# Mutating a minibinder against a magnesium transporter

The starting design is an 85-residue minibinder that lays its first two helices, and the loop between them, against a magnesium transporter from Oscillospiraceae (the target sequence may be just one domain).

Target sequence: MVNEQKILEIIEKRRKAHPQDPQKEKLFWFPLRDALGDNEQDALFYLNNIDDDKAVFFSEIYEDVIERFPSNEMENIFKDIIDRAREYMITNDVFE

Starting binder: MEIDEEDDPEEKEKIIRRLFRVLKYFVSNFRSRPGRRRTRILYIFIIEELAERLFYLIFNLYPSSEKKKRADLIKEVIELLKALQ

Backbone model:
Amino acid sequence: MVNEQKILEIIEKRRKAHPQDPQKEKLFWFPLRDALGDNEQDALFYLNNIDDDKAVFFSEIYEDVIERFPSNEMENIFKDIIDRAREYMITNDVFE
Amino acid sequence: MEIDEEDDPEEKEKIIRRLFRVLKYFVSNFRSRPGRRRTRILYIFIIEELAERLFYLIFNLYPSSEKKKRADLIKEVIELLKALQ
Repeated sequence: MVNEQKILEIIEKRRKAHPQDPQKEKLFWFPLRDALGDNEQDALFYLNNIDDDKAVFFSEIYEDVIERFPSNEMENIFKDIIDRAREYMITNDVFE
Repeated sequence: MEIDEEDDPEEKEKIIRRLFRVLKYFVSNFRSRPGRRRTRILYIFIIEELAERLFYLIFNLYPSSEKKKRADLIKEVIELLKALQ
């Protein structure tokens, strides 16, 4: 099961952290990947319904998610997520 | 976003500052993930594109009469690009 409450908590902590925090992997990236759970279809459904702001944070764990769910569907979603994240950051201030 | 459509110098400077922040963000994450080959390939493309946009804006916003400021900003972009080496 996707833990949506945990995802929101991790994203808010990431947003308040320094963008270059040296503990990014331990504090944010691995916990965010883990919060997607262990079912690929649940993760795909969730990731297909995130907004552009959340896409920024999920773009950081692209290969961590692909390692867990190696499928063409997940690759295609992350190509979109990465494009959305880049464009959103160019036009918006994401990190505090 | 159409950066060329912004005529206000103060707004152009805000865009430059934001692009520097975004560039530093991608450089930092590139450095943090040495074993993530797919991510690093995509980030090289993004970093080079952002640098090109920054060069364009810096030359357009700071003409030859401000060449020291322009040179300092261009030097900063070049220093960030060294992360790709």

Binder helix 1 runs from target M89, I90 and D93 to target K24, W29 and E60. The arginine-rich loop faces the acidic target residues E63, D64 and E67, and helix 2 returns past target Y62, I82 and R86. All structures and binding changes here are computed predictions, unconfirmed by measurement. Each variant mutates the incumbent, meaning the best binder so far.

## Helix 1 and the arginines around the loop

Variant 1 combines M to V at position 1, R to P at position 21, K to Q at position 24 and N to D at position 29. It is expected to be a much weaker binder, and no reliable bound arrangement emerges. Originally, binder R21 pairs with target D93, and binder N29 hydrogen bonds to target K24 and E60. Proline may disrupt the helix and aspartate may repel target E60, but neither is tested alone.

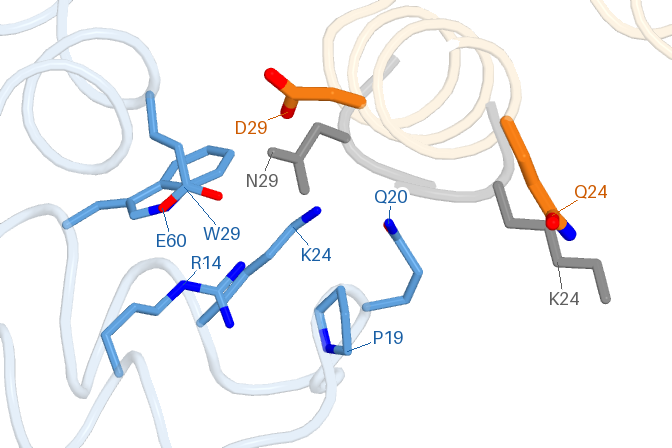
Binder N to D at position 29 and K to Q at position 24, old side chains gray and new orange, with target residues including Q20, K24, W29 and E60 in blue. These views use one predicted model apiece and draw its polar contacts as dashes; the text counts only contacts that most of the models share.

Variant 2 is R to L at position 18, and the predicted effect is negative. The arginine lies against target I90, T91 and N92, bonds to the backbone of target T91 and forms a salt bridge with target D93. Leucine only grazes target I90, suggesting that this site needs reach and positive charge.

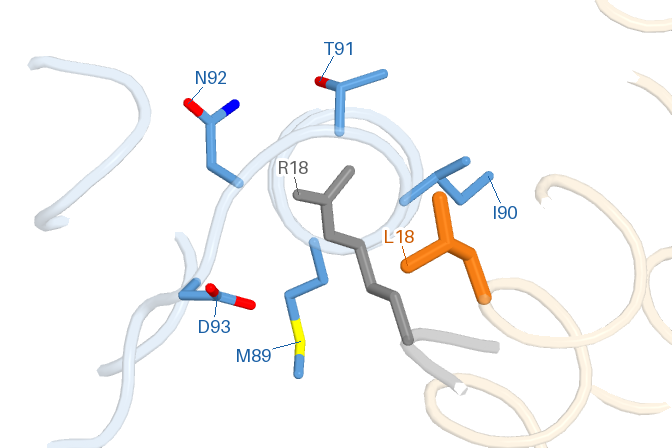
Binder R to L at position 18, beside target I90, T91, N92 and D93.

Variant 3, R to M at position 38, is computed to be strongly unfavorable. Near the start of helix 2, the arginine rests on target Y62 and E63 and pairs with target E75. Methionine is long but uncharged and holds no lasting contact. Binder R33 and R36 also lose their salt bridges to target E25 and D64, respectively, so the disturbance seems to spread into the loop.

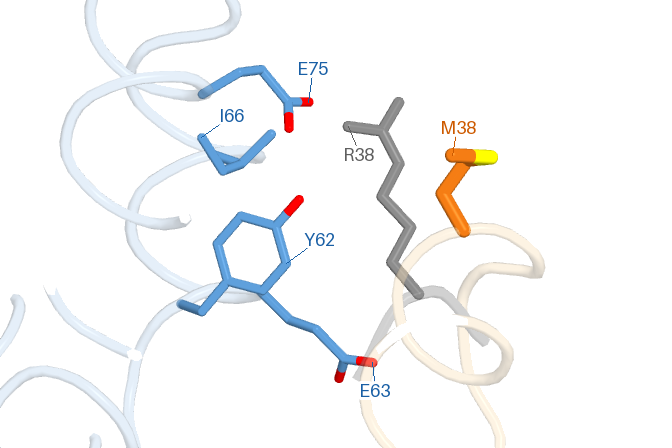
Binder R to M at position 38, with target Y62, E63, I66 and E75.

Variant 4 carries S to E at position 28 and R to K at position 33, and is expected to be a weaker binder. Lysine still touches target W29 but lacks the arginine's salt bridges to target E25 and D64 and its bond to the backbone of target E60. The glutamate drops serine's hydrogen bond to target K24. Either loss could matter.

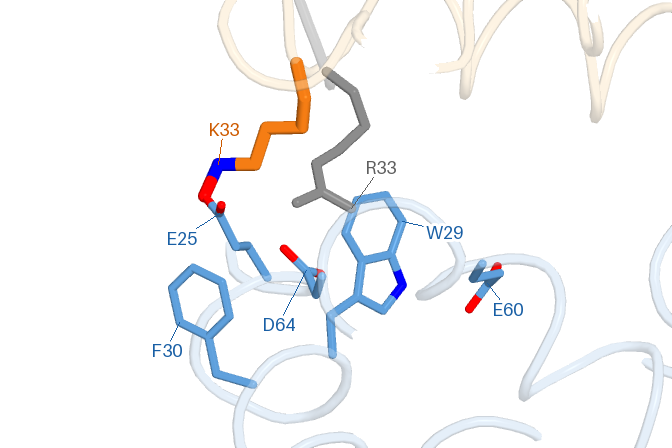
Binder R to K at position 33, with target E25, W29, E60 and D64.

For variant 5, N to Q at position 29, the predicted effect is neutral. The longer amide keeps the hydrogen bonds to target K24 and E60 and the contact with target W29, which probably explains the tolerance. The starting design remains the incumbent.

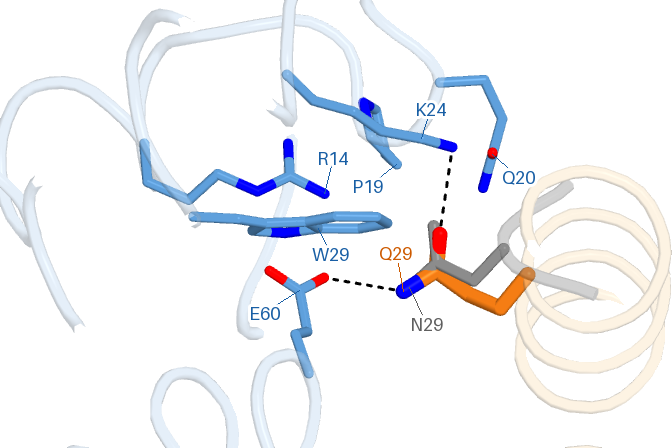
Binder N to Q at position 29, near target K24, W29 and E60.

## The loop and the face of helix 2

Variant 6 pairs G to L at position 35 with R to P at position 37. It is computed to be favorable and becomes the incumbent. Leucine rests against target E63, where glycine had no stable contact, while proline gives up a backbone hydrogen bond to that residue. Between them, binder R36 switches its salt bridge from target D64 to E63. Both mutations restrict the backbone and may steady the turn into helix 2, though their contributions cannot be separated.

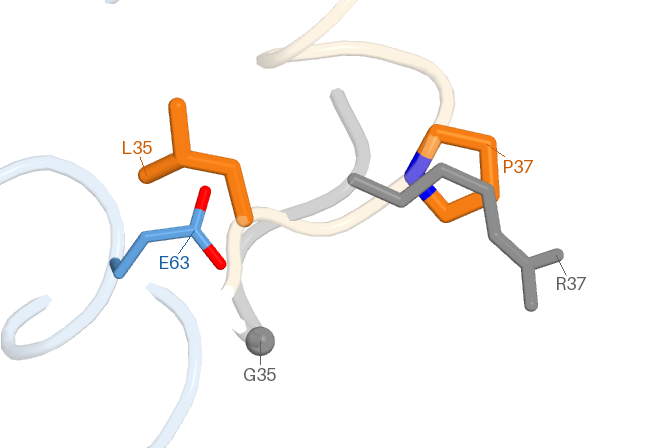
Binder G to L at position 35 and R to P at position 37 near target E63, with the old binder overlaid on the new pose.

Variant 7, I to S at position 46, is expected to be a stronger binder and is carried forward. Isoleucine merely leans on target R86, whereas serine hydrogen bonds to it. Binder Y43 also gains a bond to the backbone of target S59. A small polar residue may let helix 2 settle better, even though binder S28 and S32 lose their bonds to target K24.

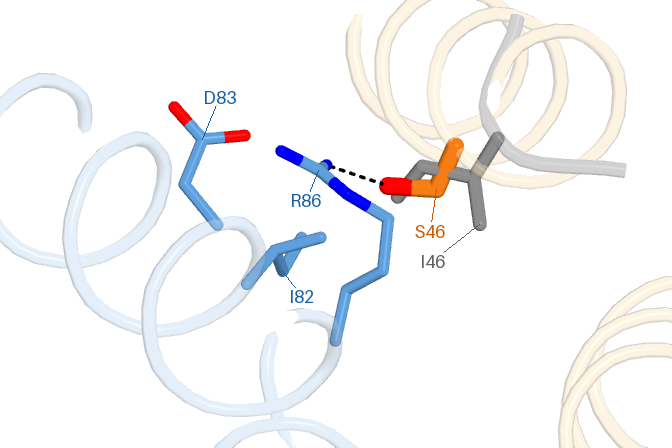
Binder I to S at position 46, facing target I82, D83 and R86.

Variant 8 makes R to K at position 18, S to D at position 28, F to E at position 45 and S to T at position 46. Predicted binding is about unchanged, so the incumbent stays. Lysine preserves the salt bridge to target D93, and threonine the hydrogen bond to target R86. The aspartate still touches target Q20, and binder position 45 hardly participates either way. The main chemistry appears conserved.

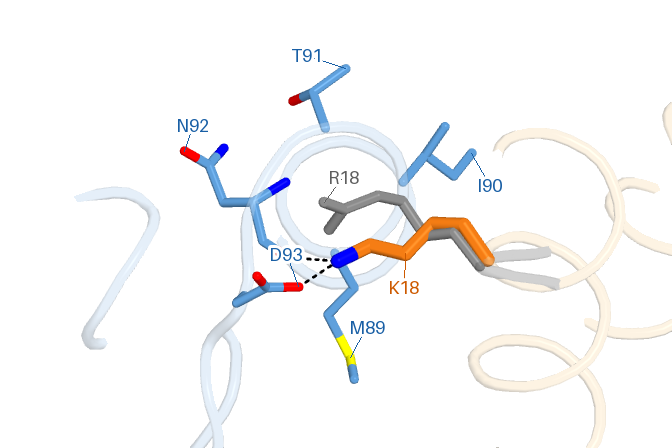
Binder R to K at position 18, with target I90, N92 and D93.

Variant 9 brings L to I at position 35, Y to W at position 43, E to Q at position 49 and L to A at position 50. The predicted effect is strongly negative. Tryptophan loses tyrosine's bond to target S59, alanine gives up leucine's packing on target R86 and I90, and isoleucine only brushes target E63. Glutamine gains contact with target R86, apparently too little to compensate. No single mutation can be blamed.

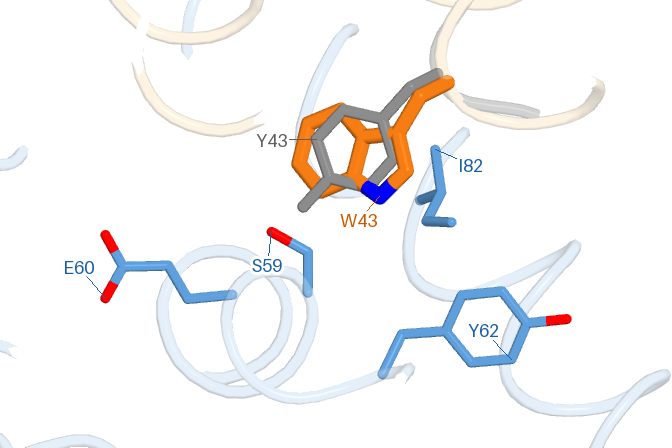
Binder Y to W at position 43, among target S59, E60, Y62 and I82.

Variant 10 makes R to K at position 21, S to D at position 28, T to V at position 39 and L to T at position 42. The predicted effect is positive, and all four enter the incumbent. The helix 1 mutations keep their contacts with target D93 and Q20. On helix 2, valine trades a hydrogen bond to target E63 for packing, while threonine retains leucine's contacts and adds a hydrogen bond to target Y62. A better fit around that tyrosine is plausible, but is not tested separately.

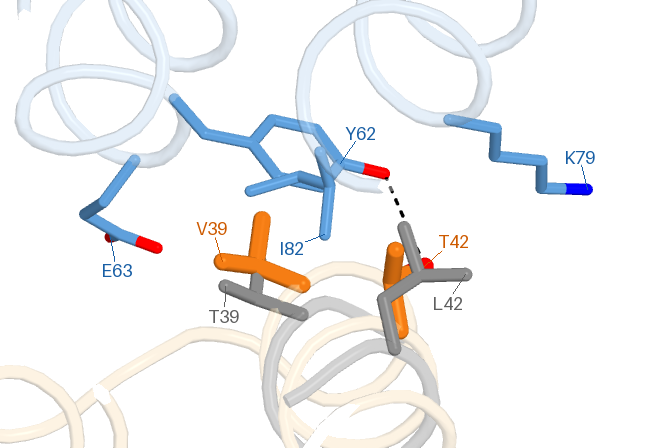
Binder L to T at position 42 and T to V at position 39, with target Y62, E63, K79 and I82.

## The periphery, and back along helix 1 to the loop

Variant 11, D to A at position 72, is computed to be neutral and is not kept. Neither residue engages the target from this spot on helix 3.

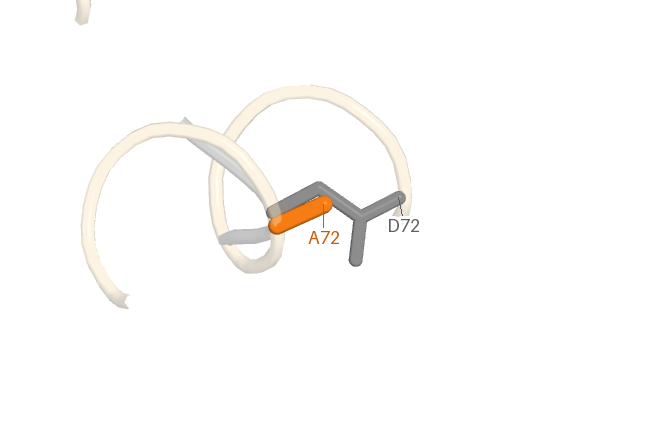
Binder D to A at position 72, with no target residue near enough to draw.

Variant 12 joins E to P at position 2 with R to L at position 18, and is expected to be a far weaker binder. It cannot be placed on the target with confidence. In the incumbent, binder E2 has no lasting contact, while binder R18 holds target I90, N92 and D93. Variant 2 makes leucine the natural suspect, although the proline or the changed background could account for the larger drop.

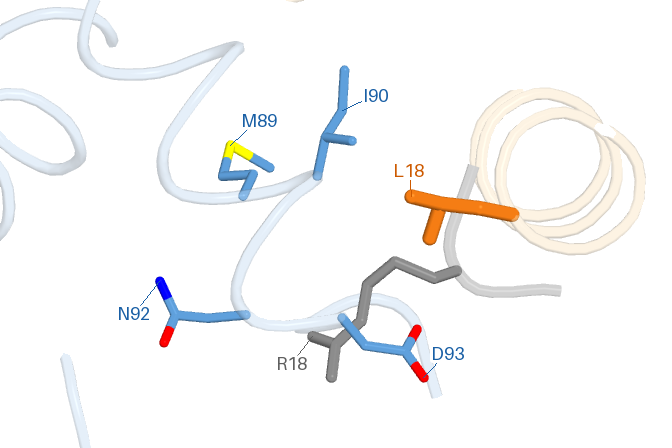
Binder R to L at position 18, near target M89, I90, N92 and D93.

Variant 13 has V to A at position 22 and Y to F at position 25. The predicted effect is neutral, leaving the incumbent in place. Alanine still reaches target M89. Phenylalanine loses the hydrogen bond to target E60 but keeps its ring against target E60, M89 and F95.

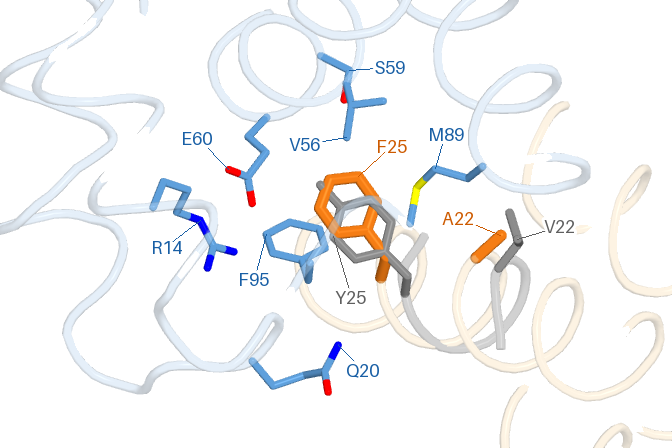
Binder Y to F at position 25 and V to A at position 22, with target V56, E60, M89 and F95.

Variant 14 combines Y to F at position 25 with S to A at position 32. It is expected to bind about as well as the incumbent and is not adopted. The ring again sits on target M89 and F95, and alanine touches target W29. Together, these two variants suggest that the tyrosine's hydroxyl is dispensable.

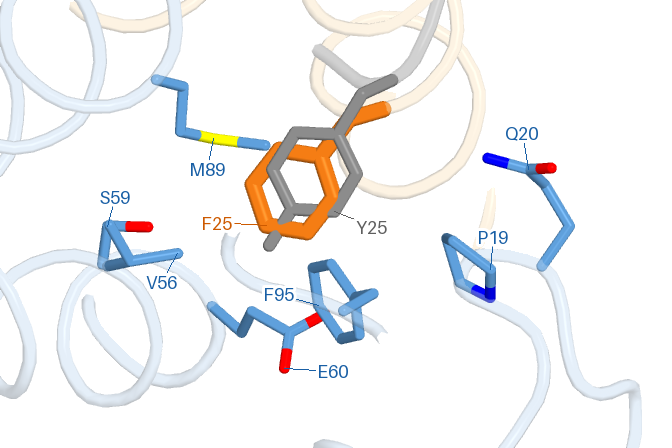
Binder Y to F at position 25, near target P19, E60, M89 and F95.

Variant 15, R to Y at position 53 with K to E at position 68, is computed to be neutral, and the incumbent stands. The helix 2 arginine pairs with target E87 but lies close to the positive target R86. Tyrosine exchanges both for contact with target I90, perhaps an even trade. Binder position 68, on helix 3, stays out of the interface.

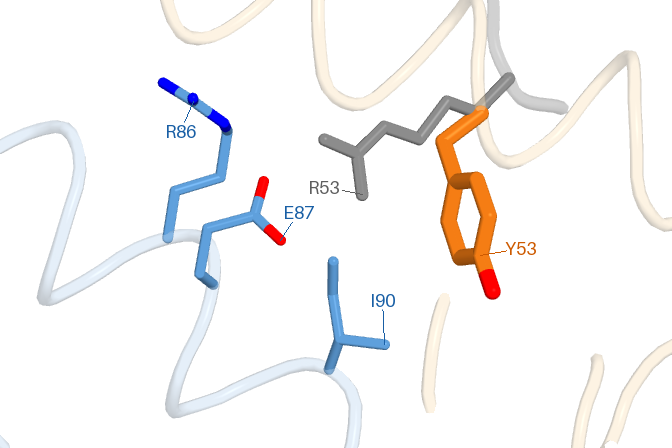
Binder R to Y at position 53, beside target R86, E87 and I90.

Variant 16 makes M to L at position 1, D to E at position 28, R to A at position 33 and E to N at position 49. It is computed to be unfavorable. Alanine loses the arginine's contacts with target W29, E60, E63 and D64, and leucine loses methionine's with target I90 and T91. Glutamate stays on target Q20, and asparagine meets target R86. Losing binder R33 is a likely cause, as in variant 4, but both variants also put glutamate at position 28.

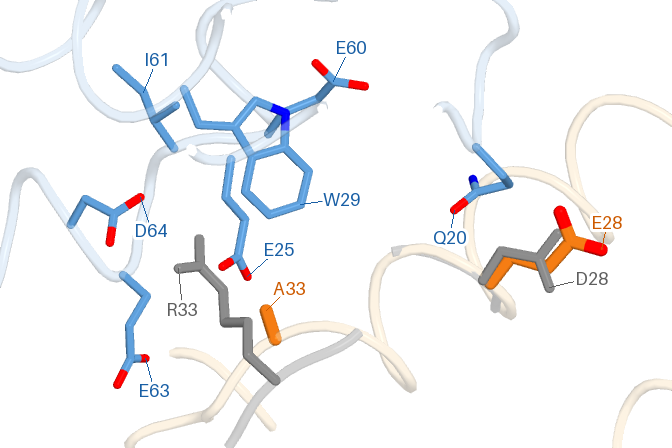
Binder R to A at position 33 and D to E at position 28, with target Q20, W29, E60, E63 and D64.

## The whole interface

The best design overall is variant 10, which includes the mutations of variants 6 and 7. It is expected to be a much stronger binder than the start, and its interface is modelled with confidence.

Final binder: MEIDEEDDPEEKEKIIRRLFKVLKYFVDNFRSRPLRPRVRITYIFSIEELAERLFYLIFNLYPSSEKKKRADLIKEVIELLKALQ

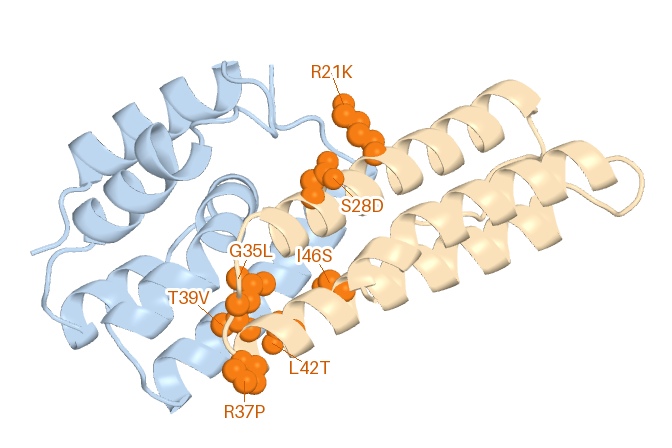
The final complex, target pale blue and binder pale orange, with side chains that differ from the start as orange spheres.

The predictions favor long, positive binder side chains opposite the target's acidic residues: arginine or possibly lysine at position 18 for target D93, arginine at 38 for target E75 and, less certainly, arginine at 33 for target D64. On helix 1, they accept either tyrosine or phenylalanine at 25 against target M89 and F95, and either amide at 29 for target K24 and E60.

Around the binder's loop, they favor leucine at 35 together with proline at 37. Along helix 2, the clearest preference is a small hydroxyl residue at 46 facing target R86. Binder V39, T42, Y43 and L50 are supported only by combined mutations.

The predictions argue against uncharged, hydrophobic replacements at binder positions 18 and 38. More tentatively, they discourage proline within helix 1, aspartate at 29, and enlarging position 43 while trimming position 50.